Changing a minibinder against a DUF7716 protein

The target is a DUF7716 domain-containing protein from Myxococcaceae.

Target sequence: MSNFEWLGNILSRIETYPWFGHALYVEGNAPFETKTRAMVLAYDVYSDEPPPLAVAHGLRRTLSVDQAQGIVMNARMQRPEVTPSELVQAFNYYWKRDAFIDFSRQ

Starting minibinder, our first baseline: MREISLEEAFRTLSRALRAAGRIRKGPESDRRIARALENPEVFEQVKRYANGEGEIDFDEVLR

All structures and binding outcomes here are computed predictions, not measurements.

Q: Could D30I cost the binder some of its grip on the target?

A: Yes, the predicted grip loosens sharply. Asp30, in the binder's second helix, hydrogen-bonds to target Tyr43 and forms a salt bridge with Arg61. Isoleucine's side chain can do neither, which may be why the mutant cannot be placed reliably on the target.

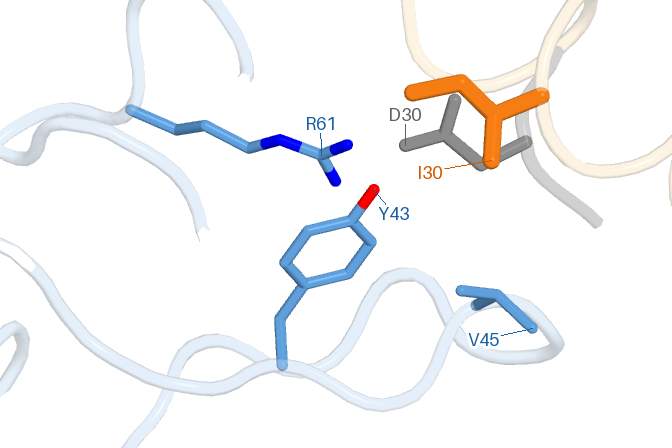
D30I, with the old side chain gray, the new one orange, and target Tyr43, Val45 and Arg61 blue. In every panel, a dashed line is a polar contact in that particular model; a bond that most other predictions lack is treated as absent in the text.

Q: Any binding penalty from E7L?

A: Yes, a predicted penalty. Glu7, in the binder's first helix, rests against target Trp19 and Phe20, and so does leucine. The greasier side chain finds no new partner, while a backbone hydrogen bond between binder Arg31 and target Val45 disappears.

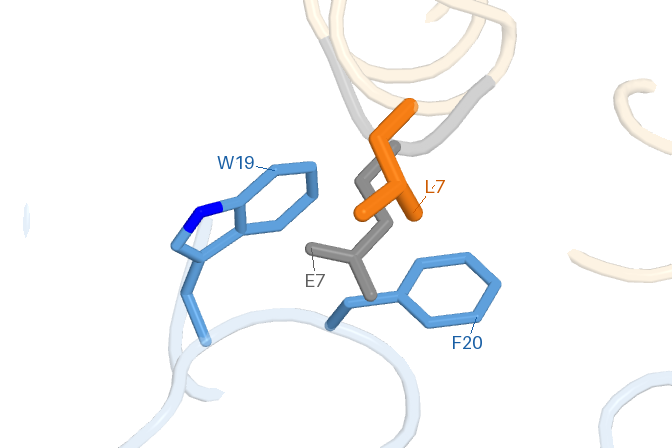
E7L beside target Trp19 and Phe20.

Q: If we swap in E7M+E38F, does the binder hold on any differently?

A: Yes, it is predicted to lose some hold. Met7 keeps the contacts with target Trp19 and Phe20, and Phe38 in the second helix leans on target Tyr46, which Glu38 only grazes. These contacts don't explain the loss.

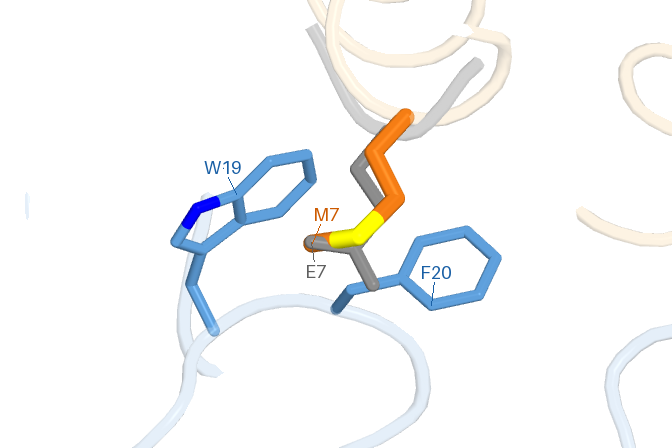
E7M beside target Trp19 and Phe20.

Q: Does the D30V mutant enhance binding?

A: No, it greatly reduces predicted binding. Like isoleucine, valine removes the carboxylate that engages target Tyr43 and Arg61, and no dependable complex emerges. A branched hydrocarbon seems a poor substitute at this polar spot.

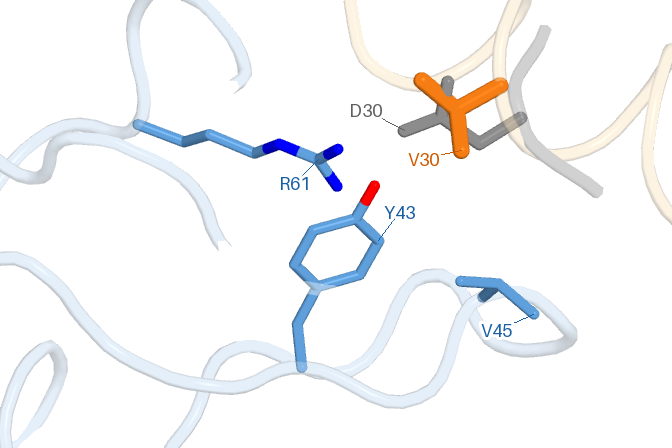
D30V with target Tyr43, Val45 and Arg61.

Q: Does K25L+R35K help or hurt?

A: It hurts, by the prediction. In the binder's loop, Lys25 lies against target Leu63 and Trp95, hydrogen-bonds to the Trp95 backbone and pairs with Asp98. Binder Arg35 rests on target Tyr46. Losing the polar bonds of Lys25 is a plausible cause, but the mutant's placement is uncertain and the changes can't be separated.

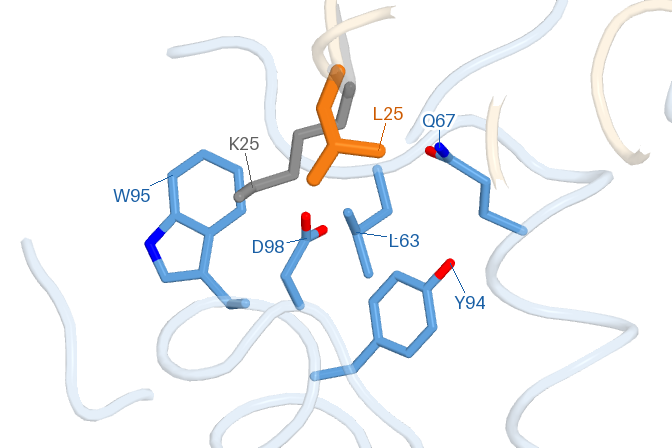
K25L among target Leu63, Trp95 and Asp98.

Q: Is the binder worse after K25H than the baseline is?

A: No, it is predicted to bind better. His25 gives up the salt bridge but keeps lysine's contacts with target Leu63 and Trp95, hydrogen bond included. It also settles against target Tyr94 and Asp98 and bonds to Asp98 through its backbone, while binder Arg24 comes to touch that aspartate. A compact polar ring may fit here more snugly. K25H joins the baseline.

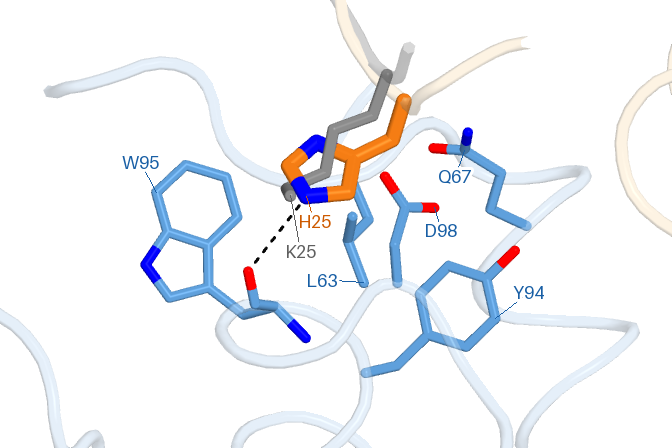
K25H among target Leu63, Tyr94, Trp95 and Asp98.

Q: Could R18F cost the binder some grip?

A: No, the modelled grip stays about as before. In the first helix, phenylalanine lies against target Gln67 just as arginine does, and binder His25 loses touch with target Tyr94. The baseline keeps Arg18.

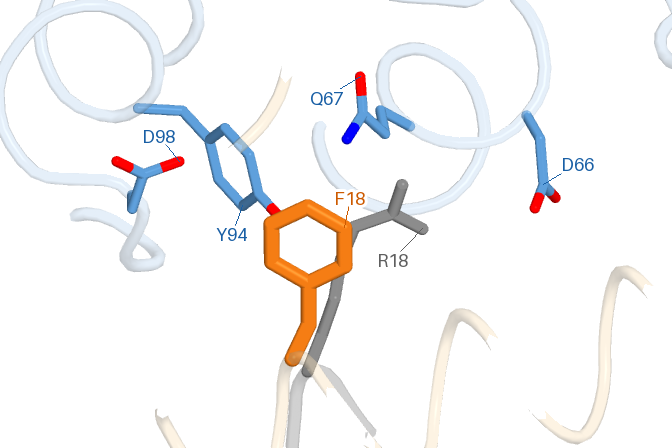
R18F near target Gln67 and Tyr94.

Q: Any binding penalty from P27E?

A: Yes, a computed penalty. Pro27, early in the binder's second helix, sits against target Arg61. Glutamate keeps that contact but brings its negative charge close to target Asp48. Repulsion may outweigh a new hydrogen bond from binder Arg35 to the backbone of target Tyr46.

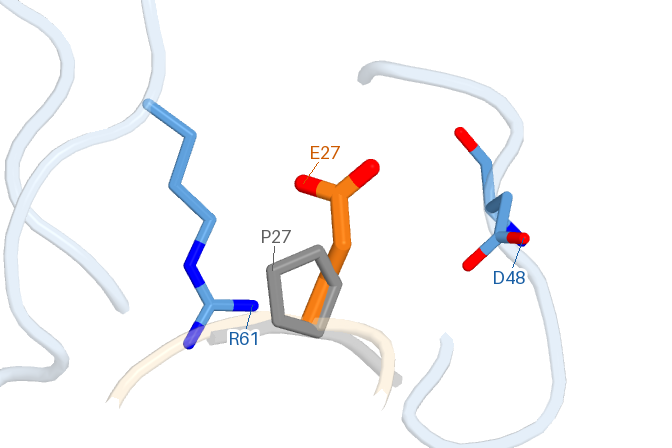
P27E with target Asp48 and Arg61.

Q: If we swap in D30E, does the binder hold on any differently?

A: Not really; the predicted hold is about the same. Glutamate preserves the hydrogen bond to target Tyr43 and the salt bridge with Arg61. Set beside the isoleucine and valine mutants, this suggests that the acid group matters more than side-chain length. Asp30 stays.

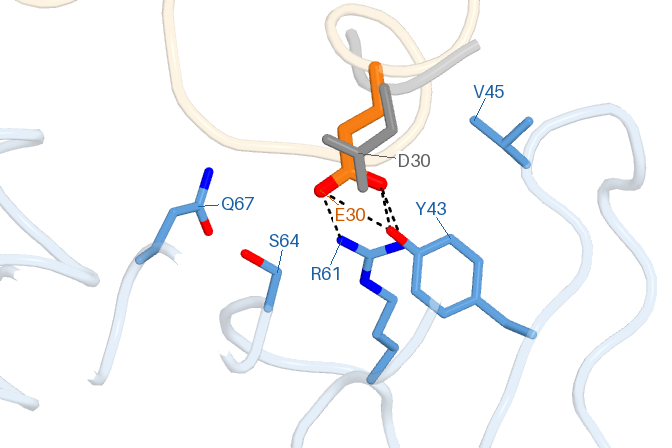
D30E with target Tyr43, Val45 and Arg61.

Q: Does the P27D mutant enhance binding?

A: No, it reduces predicted binding. Aspartate still meets target Arg61, but binder Arg31 rearranges, gaining a bond to the backbone of target Ser47 while losing its Asp48 salt bridge and its backbone bond to Val45. Either acid at position 27 seems to sit badly near target Asp48.

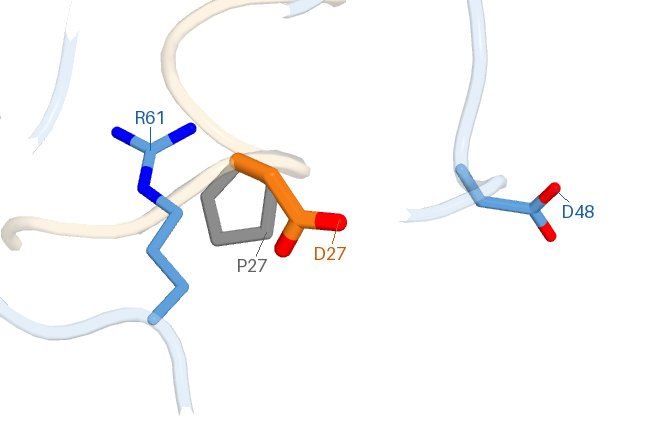
P27D with target Asp48 and Arg61.

Q: Does E28Y+A34W help or hurt?

A: It hurts predicted binding badly. In the second helix, Glu28 brushes target Asp48, whereas tyrosine finds no lasting partner. Trp34 keeps alanine's contacts with target Val45 and Tyr46 and reaches Phe20, but binder Phe10 loses Phe20, and binder Asp30 and Arg31 also shed contacts. The bulky tryptophan may crowd the interface, though it is not tested alone.

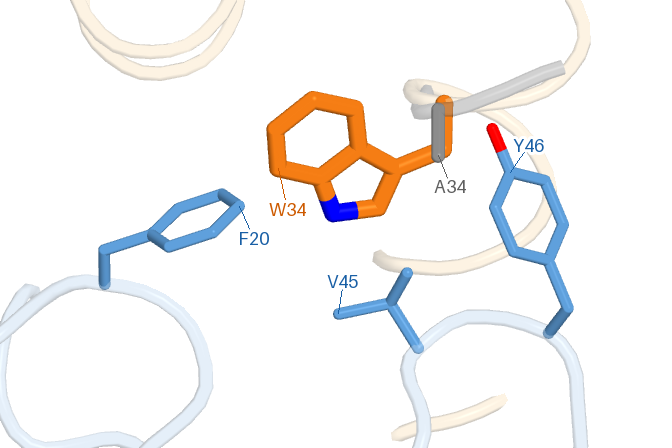
A34W with target Phe20, Val45 and Tyr46.

Q: Is the binder worse after I23F+P27L than the baseline is?

A: No, it is expected to bind better. Leu27 keeps proline's contact with target Arg61 and adds Tyr43 and Val45, good partners for a hydrophobic side chain. In the loop, Phe23 skims target Asp98, where Ile23 has no regular contact. Elsewhere, binder Leu6 reaches target Phe20, and binder Arg18 eases away from target Gln67. Neither change can be credited alone, and both join the baseline.

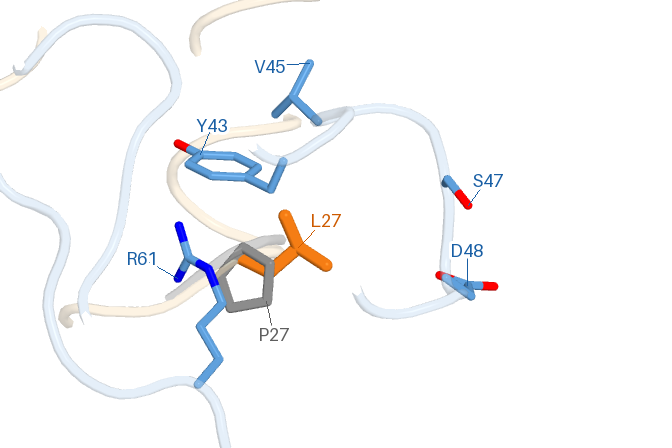
P27L with target Tyr43, Val45 and Arg61.

Q: Could R24E+R35K cost the binder some grip?

A: Yes, the computed grip loosens greatly. Binder Arg24, in the loop, now forms a salt bridge with target Asp98, and binder Arg35 lies on target Tyr46. Glu24 would probably repel Asp98, but the mutant has no trustworthy bound structure, and R35K may contribute too.

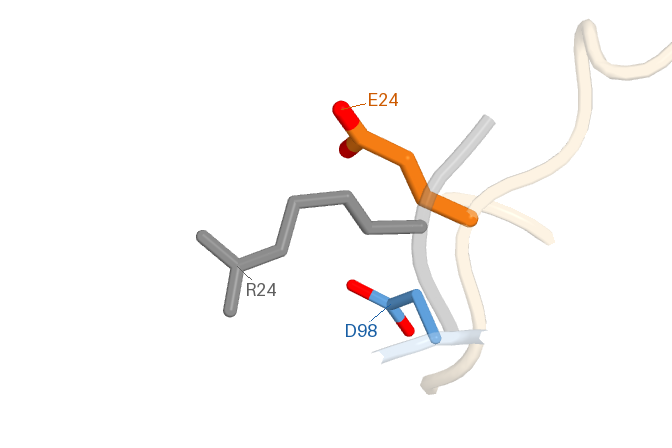
R24E beside target Asp98.

Q: Any binding penalty from R31E?

A: Yes, a large predicted penalty. From the second helix, Arg31 hydrogen-bonds to the target backbone at Val45 and Ser47, rests on Tyr46 and pairs with Asp48. Glutamate reverses the charge and lacks arginine's hydrogen-bond donors, which likely explains why no convincing complex forms.

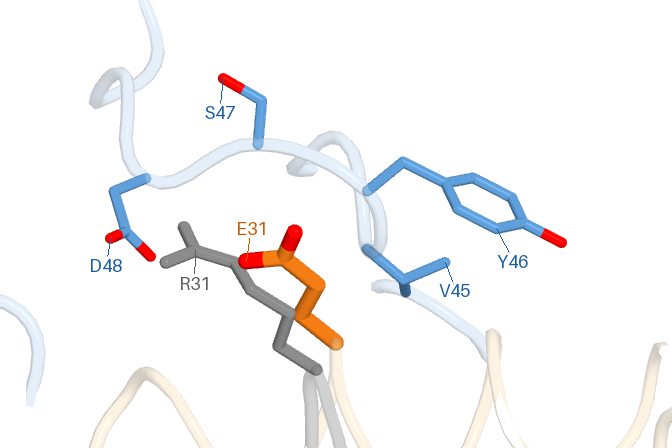
R31E with target Val45, Tyr46, Ser47 and Asp48.

Q: If we swap in R11V+R31I, does the binder hold on any differently?

A: Yes, it is predicted to lose much of its hold. In the first helix, Arg11 touches target Trp19, pairs with Asp66 and hydrogen-bonds to Gln69. Replacing it and Arg31 with hydrocarbons removes charged anchors from both helices, and the binder's placement becomes uncertain. Each change's share is unknown.

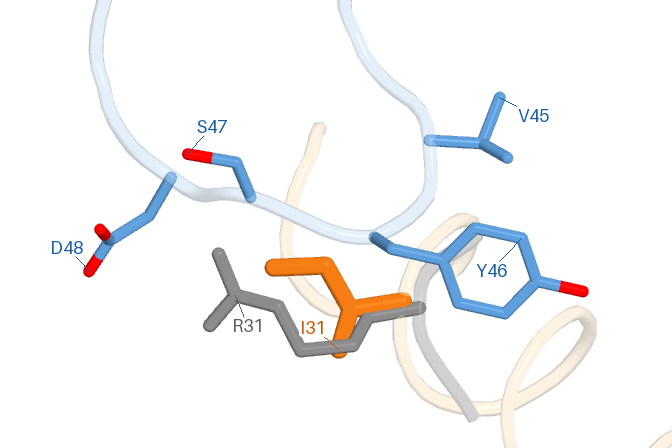
R31I with target Val45, Tyr46, Ser47 and Asp48.

Q: Does the G26E mutant enhance binding?

A: No, modelled binding falls steeply. Glycine and glutamate both only graze target Arg61. Next door, however, binder His25 loses its contact with target Tyr94 and its bond to the Trp95 backbone, and farther off, binder Leu6 leaves target Phe20. Glycine may permit a loop shape that glutamate disturbs.

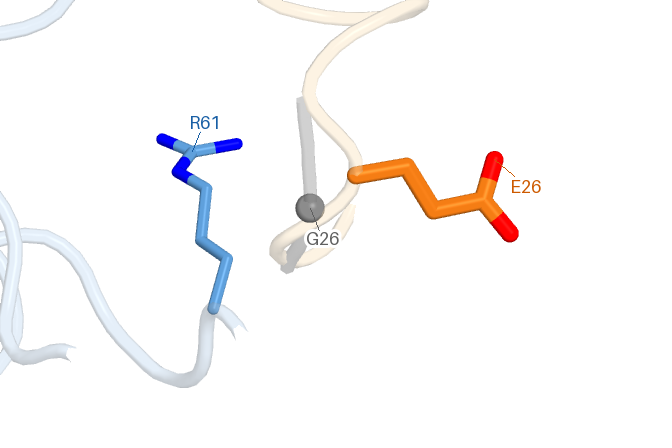
G26E near target Arg61.

Q: Does R18F help or hurt on the current baseline?

A: It helps predicted binding. Here Arg18 makes only glancing contact with target Gln67 and Tyr94, whereas phenylalanine nestles against Tyr94, Ala99 and Phe100, a hydrophobic patch suited to a ring. Binder His25 gains a hydrogen bond to target Asp98 while losing its Tyr94 contact and Trp95 bond. Since R18F is neutral without I23F+P27L, that pair appears to bring the patch within reach. R18F is kept.

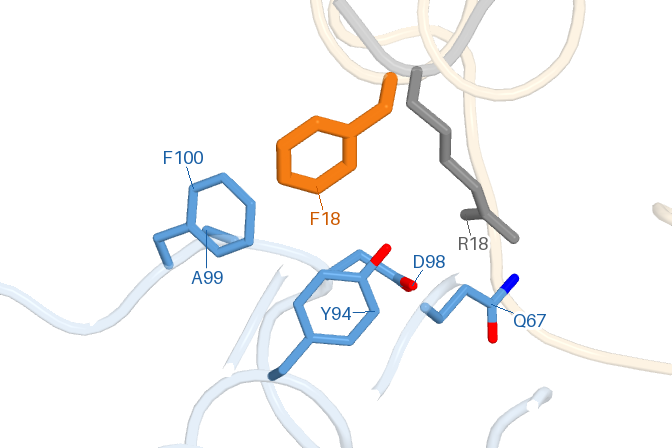
R18F with target Tyr94, Ala99 and Phe100.

The best design overall is R18F+I23F+K25H+P27L. It is predicted to bind far better than the start, with a confidently modelled interface.

Final sequence: MREISLEEAFRTLSRALFAAGRFRHGLESDRRIARALENPEVFEQVKRYANGEGEIDFDEVLR

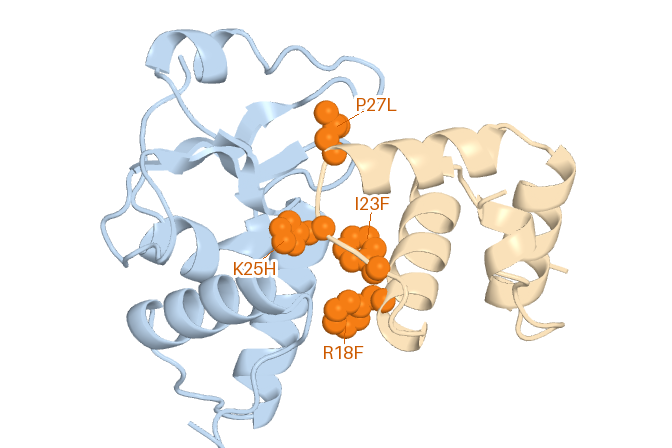
The final complex, with the target pale blue, the binder pale orange and the changed side chains as orange spheres.

So what does this target want? The predictions favor charged anchors in the binder's second helix: aspartate or glutamate at 30 for target Tyr43 and Arg61, and arginine at 31 for the target loop from Val45 to Asp48. Binder Arg11 and Arg24, facing target Asp66 and Asp98, also look worth keeping, as does binder Arg35, though the evidence comes only from paired changes.

Around these anchors, the predictions favor histidine at 25 against target Leu63, Trp95 and Asp98, and leucine at 27 against target Tyr43 and Val45, together with phenylalanine at 23. With those in place, they favor phenylalanine at 18 for the patch around target Phe100.

They argue against acids at binder positions 26, 27 and 31, branched hydrocarbons at 30, leucine in place of Glu7, and possibly a bulky ring in place of Ala34.